The target was a PemK-like protein from Hydrogenophilia: MKEGDVVLAPFRFMDRVEKKLRPCIVIEADAVSVKVVFITSRKVDRAFETEVVLSDAEARLIGLDRASRVDFAKRDRIPRCEVKKVIGNISALPKSRLAGMFRAAKAAGLYDD

The starting antibody Fv, numbered sequentially along each chain, was: VH: EVQLVESGGGLIQPGGSLRLSCAASGLSISNRYMSWVRQAPGKGLEWVSVIVMFLLTVYADSVKGRFTISRDNSKNTLYLQMNSLRAEDTAVYYCARLRKTFDSWGQGTLVTVSS VL: DIQMTQSPSSLSASVGDRVTITCQASQDISRELNWYQQKPGKAPKLLIYDRSNLQTGVPSRFSGSGSGTDFTFTISSLQPEDIATYYCQQTYSVPLTFGQGTRLEIK

Computed backbone of the complex, before any changes:
């Protein structure tokens, strides 16, 4: 697992519904854990400046099955052992799209440390 | 404190190659916005390259295809591989970190490209 | 690419003068503009970030304003140690371009 990987991981909210593997982008990885940003396929018609919407075609390039919204403000650190599967990597996206992700990540304070 | 120390500059003939290094201390360069900025003698600042998260790399048009930015997290070091050097690449090369802004700069290393 | 145009290219002023430097972006960059001071033989030093925020340790005589495409950097009362070249830089979009610089001298 490395930076830019798109992964499926269980969501650890109070919601115990077993259906809850969620797509995430790995933004940092160390020996025991990964830091991720969450992806949703809901409400993809609008985005905050901290978010990027991927079209159906763009989403499929990185292992998703439909138009999706990447939320750089919604981040968590999860154990490496809880990641179920690597499904893609964001390097498959066009360079202009990756630049859009830079804007959203900056707006979300990812570079603020 | 954060320190950035550039090295690897020198005199080289046109068409030659150099690799610049920027050793970082007081911070990890992992998942950091790291950049190279250059300044030709008597001229202004020119942004050269940046590496951000996701290993996204971006280059100024003047160096695209000739220069490669990279990092080695185990050595906490940023690199600039410069190939097919030209006289117009003669400059002091700075590495810089972005936290919100370019708030940390190295001292610079001089690259002179001359026959 | 977003082009940054500084004005003037050089200027001379007396100690105590109010000094104004402008920077124009080729497209809307919101408030995402920085100002740097560079003295001969030294690396640039950040003075102002995100249009108007003073970096720690920077004297209050330095200020920045503007938005969108037009930005202004001001020294309210010029001091001898302010002899330098000043640069604006946009941080809105890669590549993170600089203005061409303004050389400030004391009369």
């Amino acid at each position: 697992m490395k930076e830019g990987d798109v992964v499926l991981a269980p969501f650890r909210f109070m919601d115990r519904v077993e259906k809850k593997l969620r797509p995430c982008i790995v933004i940092e990885a160390d020996a025991v854990s990964v830091k991720v940003v969450f992806i949703t396929s809901r409400k993809v018609d609008r985005a905050f400046e901290t978010e990027v919407v991927l079209s159906d075609a763009e989403a499929r390039l990185i292992g998703l099955d439909r138009a999706s919204r990447v939320d750089f403000a919604k981040r968590d650190r999860i154990p490496r052992c809880e990641v179920k599967k690597v499904i893609g990597n964001i390097s498959a996206l066009p360079k202009s799209r990756l630049a859009g992700m830079f804007r959203a990540a900056k707006a979300a304070g990812l570079y603020d440390d | 404190e954060v320190q950035l120390v550039e090295s690897g500059g020198g005199l080289i003939q046109p068409g030659g190659s150099l690799r610049l290094s920027c050793a970082a201390s007081g911070l990890s360069i992992s998942n950091r916005y790291m950049s190279w900025v250059r300044q030709a003698p008597g001229k202004g600042l020119e942004w050269v390259s940046v590496i951000v998260m996701f290993l996204l790399t971006v280059y100024a048009d003047s160096v695209k295809g000739r220069f490669t930015i990279s990092r080695d997290n185990s050595k906490n070091t940023l690199y600039l591989q410069m190939n097919s050097l030209r006289a117009e690449d003669t400059a002091v090369y700075y590495c810089a970190r972005l936290r919100k802004t370019f708030d940390s700069w190295g001292q610079g290393t001089l690259v002179t490209v001359s026959s | 690419d977003i082009q940054m145009t500084q004005s003037p290219s050089s200027l001379s002023a007396s100690v105590g003068d109010r000094v104004t430097i402008t920077c124009q972006a080729s497209q809307d960059i919101s408030r995402e503009l920085n100002w740097y001071q560079q003295k001969p033989g030294k690396a640039p030093k950040l003075l102002i970030y995100d249009r108007s925020n003073l970096q720690t340790g920077v004297p209050s005589r330095f200020s920045g304003s503007g938005s969108g495409t037009d930005f202004t950097f001001t020294i309210s009362s010029l001091q001898p140690e302010d002899i330098a070249t000043y640069y604006c830089q946009q941080t809105y979009s890669v590549p993170l371009t600089f203005g061409q610089g303004t050389r400030l001298e004391i009369k």

All structures and binding outcomes here were computed predictions, not measurements.

## Design 1: position 99 in CDR-H3

With heavy-chain Arg99Tyr, the predicted association with the target seemed to hold. The arginine had rested against target Asp112 and Asp113. The tyrosine lay against target Lys106 and Tyr111 and hydrogen-bonded to Asp112, but heavy-chain Tyr33 and Phe54 each lost some packing. Gains and losses may have cancelled, and the starting design remained the incumbent.

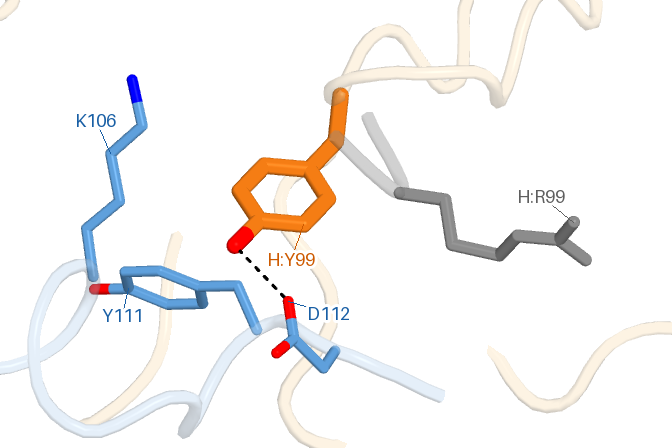
Heavy-chain Arg99Tyr near target Lys106, Tyr111 and Asp112, with the old binder overlaid on the new pose, the old side chain gray, the new one orange and target residues blue. Throughout, dashed lines are the polar contacts of just the one model drawn; the text follows the consensus of the predictions, so the two can differ.

## Design 2: position 92 in CDR-L3

With light-chain Tyr92Arg, engagement was expected to be preserved. The tyrosine had leaned on target Arg103 and made a backbone hydrogen bond to it. The arginine formed a salt bridge with target Glu49 but sat near the like-charged Arg103, which also lost its bridge to light-chain Glu32. This looked like an even trade, and it was not kept.

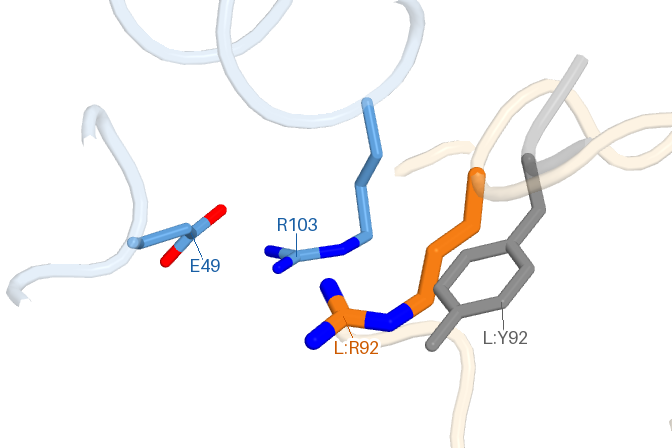
Light-chain Tyr92Arg with target Glu49 and Arg103.

## Design 3: position 33 in CDR-H1

Under heavy-chain Tyr33Arg, predicted affinity went down. The tyrosine had nestled against target Phe102 and Tyr111, whereas the variant could not be placed reliably. A flexible, charged side chain was plausibly a poor substitute beside these aromatic rings, and the mutation was dropped.

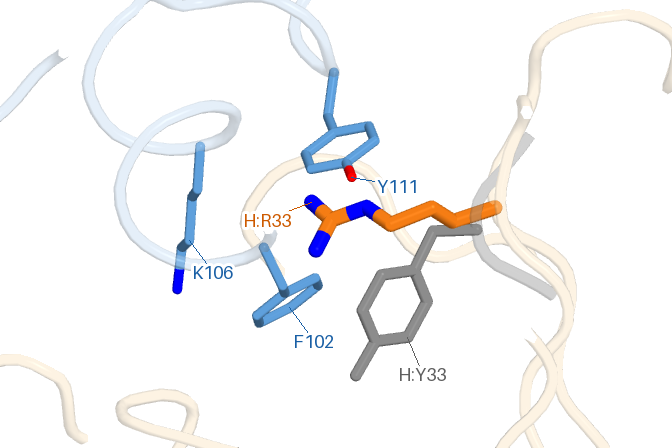
Heavy-chain Tyr33Arg with target Phe102, Lys106 and Tyr111.

## Design 4: CDR-H1 and CDR-H2

With heavy-chain Asn31Asp + Leu55Tyr + Thr57Lys, modelled binding held steady. Asn31 had touched target Glu28, so the aspartate put like charges together. Leu55 had only grazed target Glu3, while the tyrosine covered Glu3, Gly4 and Ile90, though its neighbour Phe54 lost target Gly4 and Ile25. Position 57 made no lasting contact either way. Opposing effects may have been hidden in the combination, and the incumbent stayed.

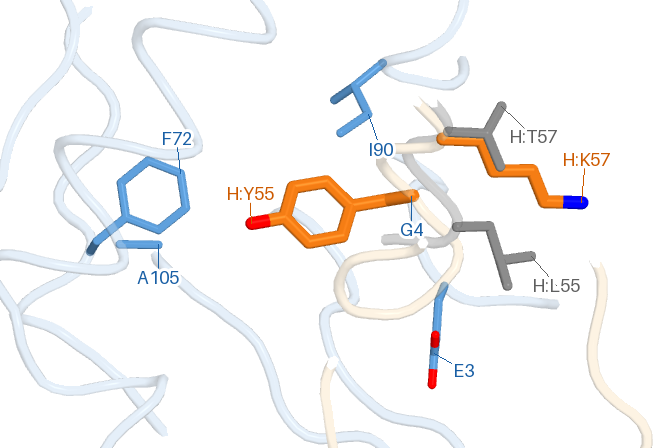
Heavy-chain Leu55Tyr and Thr57Lys with target Glu3, Gly4, Phe72, Ile90 and Ala105, the old binder overlaid on the new pose.

## Design 5: position 53 in CDR-H2

Heavy-chain Met53Asn was predicted to be about equivalent to the incumbent. The methionine had reached target Ile27, Ala105, Leu110 and Tyr111, of which the shorter, polar asparagine kept only Tyr111. Heavy-chain Phe54 picked up Ala105 and Tyr111 while leaving target Gly4 and Ile25, so the neighbouring ring may have compensated. Met53 was retained.

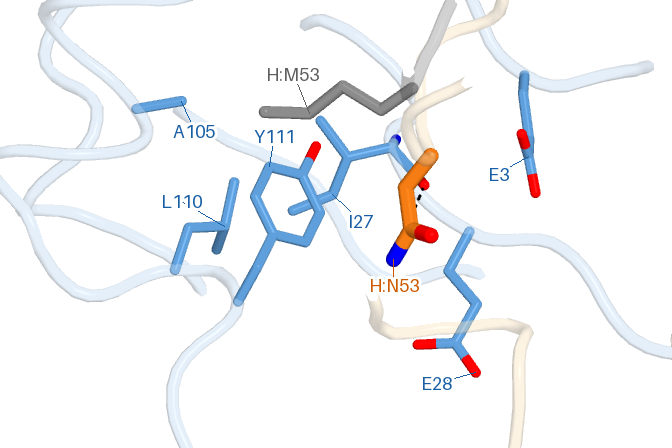
Heavy-chain Met53Asn with target Glu3, Ile27, Glu28, Ala105, Leu110 and Tyr111.

## Design 6: position 54 in CDR-H2

With heavy-chain Phe54Val, the computed association appeared to hold. The phenylalanine had occupied a greasy patch formed by target Gly4, Ile25, Ile27, Phe72 and Ile90. Valine kept the backbone hydrogen bond to target Glu3 and touched only that residue. The contacts did not explain why losing so much packing cost so little. Phe54 stayed.

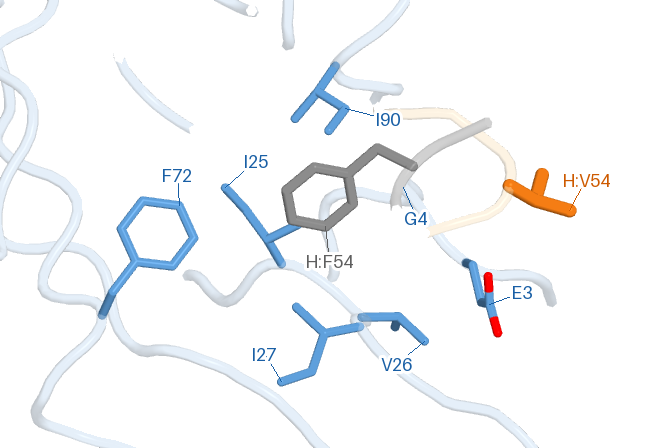
Heavy-chain Phe54Val with target Glu3, Gly4, Ile25, Val26, Ile27, Phe72 and Ile90.

## Design 7: position 56 in CDR-H2

Once the binder took on heavy-chain Leu56Arg, its engagement was expected to be impaired. The leucine had met target Leu98 in a hydrophobic pairing, and the variant yielded no trustworthy pose. A positive charge probably suited neither that leucine nor the nearby target Lys95. The incumbent stood.

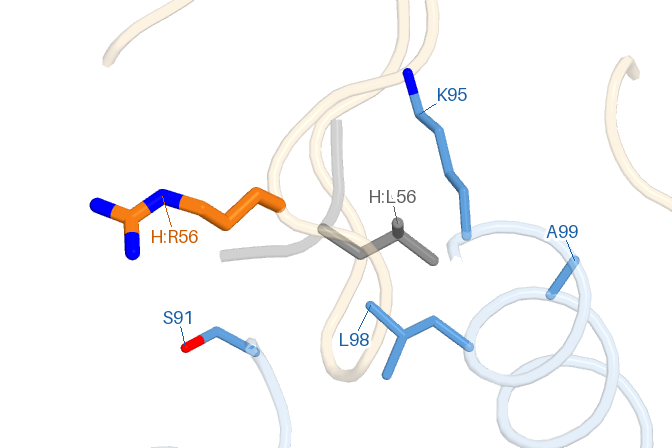
Heavy-chain Leu56Arg with target Ser91, Lys95, Leu98 and Ala99, the variant overlaid on the earlier design's pose.

## Design 8: position 32 in CDR-L1

Under light-chain Glu32Asn, predicted affinity held steady. The glutamate had formed salt bridges with target Arg103 and Lys106, whereas the asparagine offered a hydrogen bond to Lys106. Light-chain Asp50 gained a bridge to that lysine, suggesting that one acid could cover for another. The mutation was not adopted.

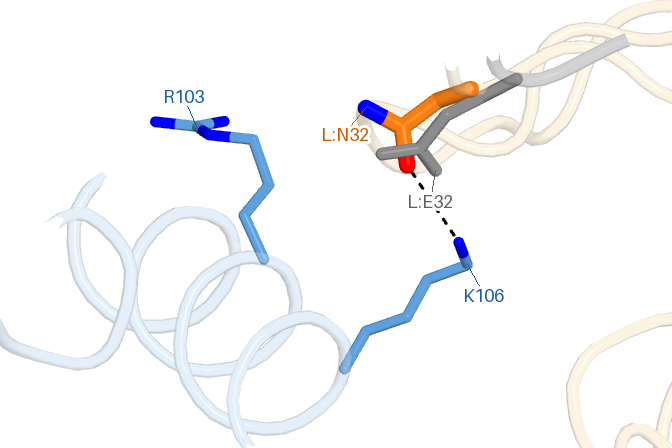
Light-chain Glu32Asn with target Arg103 and Lys106.

## Design 9: position 94 in CDR-L3

With light-chain Val94Pro, modelled binding improved. The valine had touched target Ala99 and Phe102, and the proline kept only Phe102, so added contact was not the explanation. Proline restricts the backbone and sits well against aromatic rings, and it may have steadied the loop beside this target helix. This design became the incumbent.

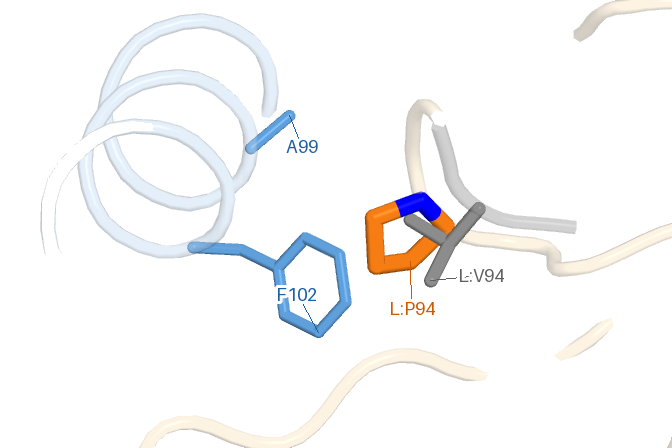
Light-chain Val94Pro with target Ala99 and Phe102.

## Design 10: CDR-H2 and CDR-L3

Heavy-chain Val52Ala + light-chain Pro94Ala + light-chain Leu96Gly was predicted to be worse than the incumbent. All three original residues had pressed against target Phe102, and Val52 also against Tyr111. No dependable pose emerged. Shrinking them together probably stripped the hydrophobic cover from Phe102, although no single mutation could be blamed. The set was discarded.

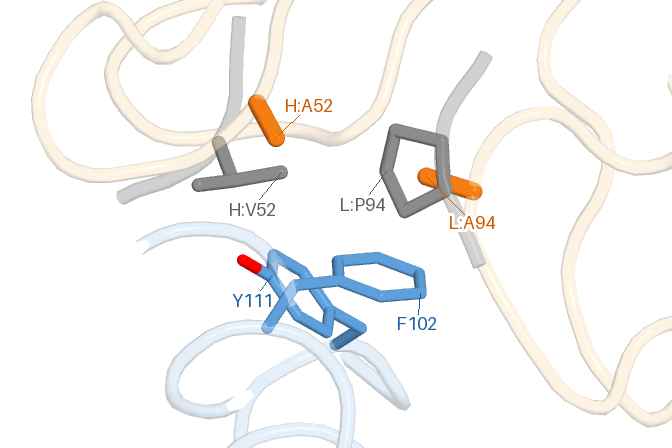
Heavy-chain Val52Ala and light-chain Pro94Ala with target Phe102 and Tyr111.

## Design 11: position 93 in CDR-L3

With light-chain Ser93Gln, the predicted association seemed to hold. The serine had just brushed target Ala99 and Phe102. The longer glutamine settled against Ala99 and hydrogen-bonded to target Arg103, perhaps gaining little because water competes for such bonds. The incumbent was unchanged.

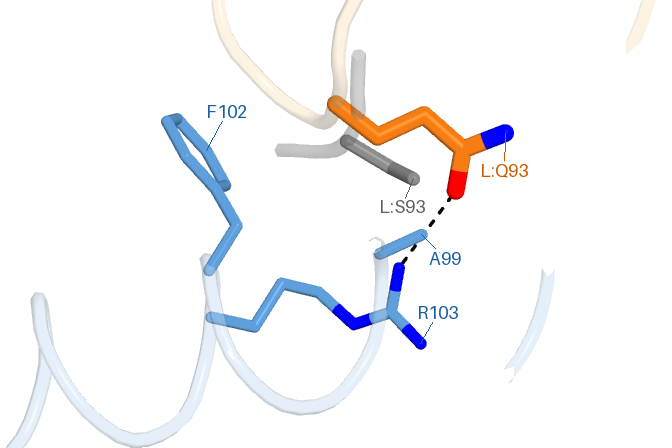
Light-chain Ser93Gln with target Ala99, Phe102 and Arg103.

## Design 12: position 30 in CDR-H1

With heavy-chain Ser30Arg, engagement was expected to be preserved. The serine had skimmed target Glu3 and Glu28, while the arginine lay along Glu28 and formed a salt bridge. The cost of immobilising and desolvating a long charged side chain may have offset the attraction. Ser30 stayed.

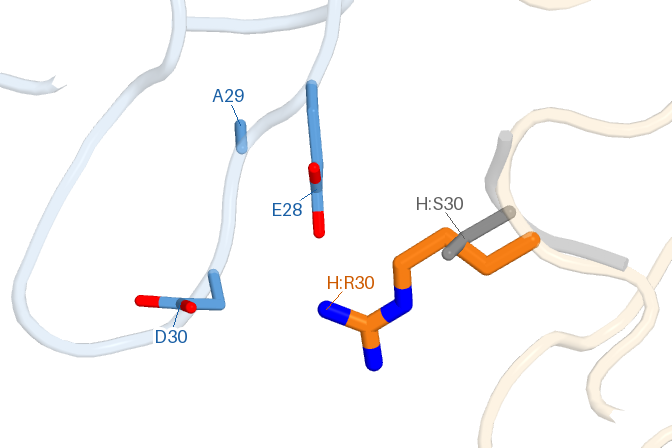
Heavy-chain Ser30Arg with target Glu28, Ala29 and Asp30.

## Design 13: CDR-H2, CDR-H3 and CDR-L3

Under heavy-chain Val52Ile + heavy-chain Arg99Tyr + light-chain Ser93Gln, predicted affinity went up. Isoleucine kept the valine's partners, target Phe102 and Tyr111, with a slightly larger side chain. Tyr99 exchanged a salt bridge to target Asp113 for packing against Lys106, Tyr111 and Asp112, plus a hydrogen bond to Asp112. Gln93 again reached target Ala99 and Arg103.

The latter two mutations had each been neutral alone, but Val52Ile was never tested separately, so either the isoleucine or the combination could have been responsible. All three entered the new incumbent.

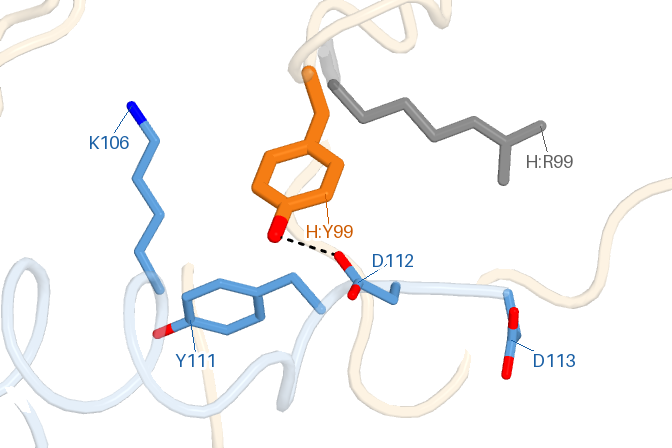
Heavy-chain Arg99Tyr with target Lys106, Tyr111, Asp112 and Asp113.

## Design 14: position 55 in CDR-H2

With heavy-chain Leu55Asn, modelled binding improved. The leucine had lain against target Lys2 and Glu3. Asparagine stayed beside Glu3 and added a backbone hydrogen bond to it, while heavy-chain Asn31, Met53 and Phe54 gained target Ile27, Ala105 and Val26, respectively. A small polar residue may have suited this charged edge and let the loop seat more snugly. The mutation was carried forward.

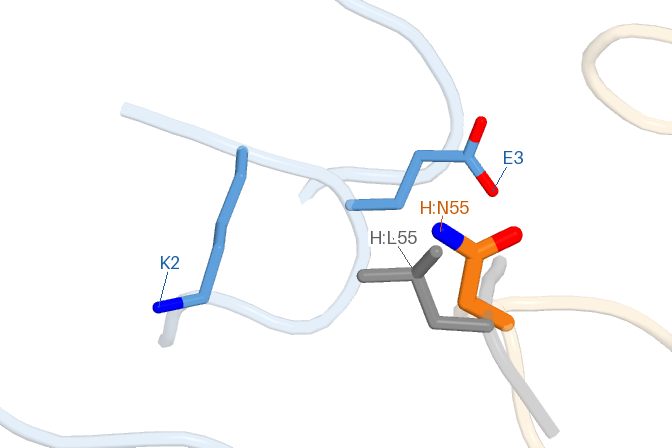
Heavy-chain Leu55Asn with target Lys2 and Glu3.

## Design 15: three positions in CDR-H1

Heavy-chain Leu27Phe + Arg32Lys + Tyr33Arg was predicted to be far worse than the incumbent. Position 27 had no stable target contact in either form, and Lys32 scarcely reached target Asp113, which Arg32 had rested against. Arg33 still touched target Phe102 and Tyr111, but heavy-chain Arg97 and Tyr99 lost their hydrogen bonds to the Tyr111 backbone and Asp112. Design 3 made Tyr33Arg the likeliest cause, though the other mutations may have contributed. None was kept.

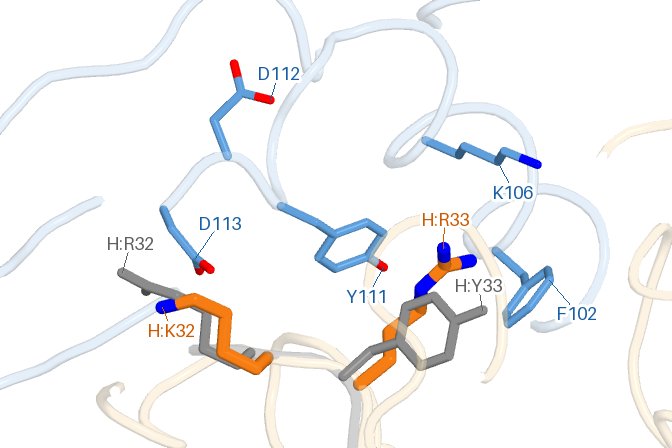
Heavy-chain Tyr33Arg and Arg32Lys with target Phe102, Lys106, Tyr111, Asp112 and Asp113.

## Design 16: position 91 in CDR-L3

With light-chain Thr91Asp, the computed association appeared to improve. The threonine had made a backbone hydrogen bond to target Lys106. Aspartate kept that bond and added a salt bridge, while heavy-chain Lys100 lost its bridge to target Asp112. Placing a short acid where the backbone already held the lysine probably made the new pairing worthwhile. This became the incumbent.

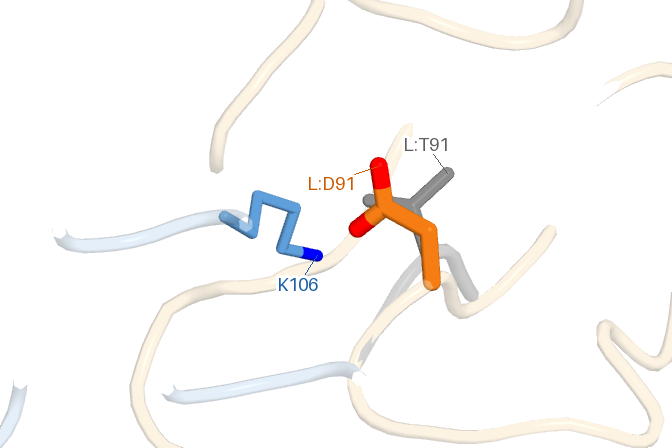
Light-chain Thr91Asp with target Lys106.

## Design 17: CDR-H1, CDR-H2 and CDR-L2

When the binder took on heavy-chain Tyr33Trp + heavy-chain Val58Ala + light-chain Gln55His, its engagement was expected to be impaired. Tryptophan kept target Phe102 and Tyr111 and added Lys106. Before and after, heavy-chain position 58 only grazed target Leu98 and light-chain position 55 had no steady contact. Heavy-chain Leu56 lost target Ser91. The larger ring may have crowded the site, but the contacts did not settle the cause, and the incumbent stayed.

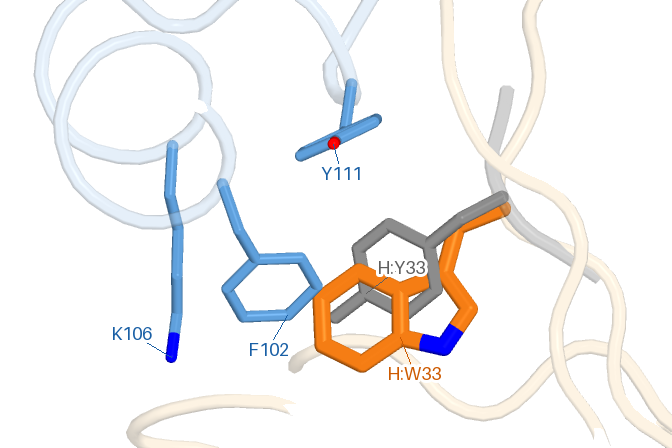
Heavy-chain Tyr33Trp with target Phe102, Lys106 and Tyr111.

## Design 18: CDR-L1 and CDR-L3

Under light-chain Glu32Arg + Asp91Leu + Tyr92Trp, predicted affinity fell sharply. Glu32 and Asp91 had both formed salt bridges with target Lys106. Arg32 now hardly reached that lysine, and Leu91 merely brushed target Phe102, while Trp92 leaned on target Arg103 as the tyrosine had. Removing both acids and bringing in a positive charge probably left Lys106 poorly matched, although the individual effects were not separated. The set was rejected.

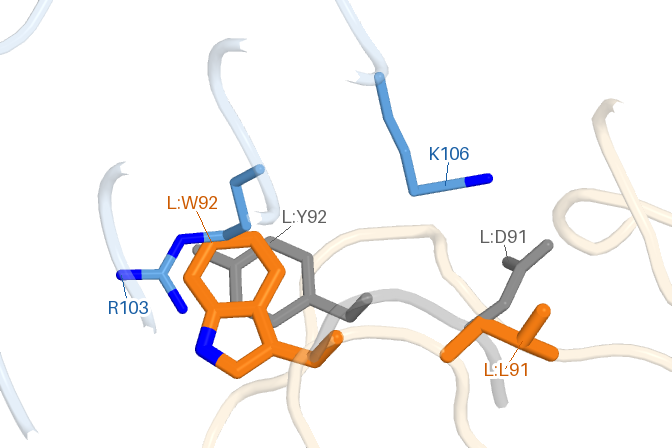
Light-chain Tyr92Trp and Asp91Leu with target Arg103 and Lys106.

## What the predictions favored

Design 16 was the best overall, with a confidently modelled interface and far better predicted binding than the start. It carried heavy-chain Val52Ile + Leu55Asn + Arg99Tyr and light-chain Thr91Asp + Ser93Gln + Val94Pro.

Its sequence was: VH: EVQLVESGGGLIQPGGSLRLSCAASGLSISNRYMSWVRQAPGKGLEWVSVIIMFNLTVYADSVKGRFTISRDNSKNTLYLQMNSLRAEDTAVYYCARLYKTFDSWGQGTLVTVSS VL: DIQMTQSPSSLSASVGDRVTITCQASQDISRELNWYQQKPGKAPKLLIYDRSNLQTGVPSRFSGSGSGTDFTFTISSLQPEDIATYYCQQDYQPPLTFGQGTRLEIK

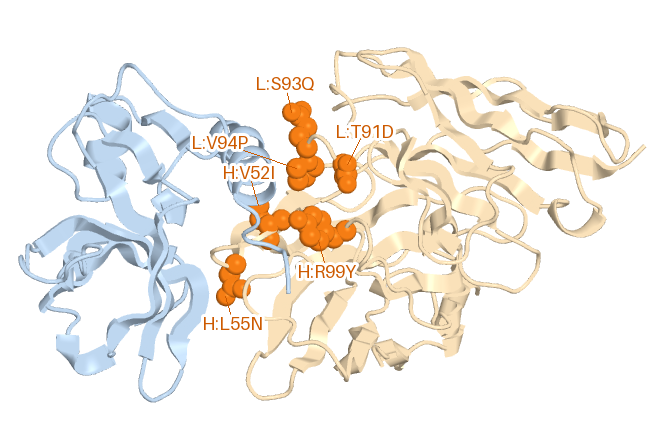
The final complex, with the target pale blue, the binder pale orange and side chains that differ from the start as orange spheres.

The predictions favored close, uncharged cover around target Phe102 and Tyr111. Heavy-chain Tyr33 met both rings, while heavy-chain Ile52 and light-chain Pro94 and Leu96 surrounded Phe102. Heavy-chain Tyr99 lay against Tyr111, and heavy-chain Arg97 bonded to its backbone. Target Leu98 was best served by a hydrophobic partner, heavy-chain Leu56. Heavy-chain Met53 and Phe54 covered the patch around target Phe72, yet each tolerated a smaller replacement in the starting design.

Among polar sites, the models favored acids facing target Lys106, especially light-chain Asp91, supported by Glu32. Target Arg103 accommodated light-chain Tyr92 and Gln93. Beside target Glu3, they favored a small polar residue at heavy-chain 55, with framework Arg71 and Asn73 also engaging that glutamate.

The predictions argued against arginine at heavy-chain 33 or 56, against shrinking the residues around target Phe102 together, and against removing both light-chain acids from target Lys106. New salt bridges from arginine to target Glu28 or Glu49 brought no predicted gain, so an extra contact alone was not enough.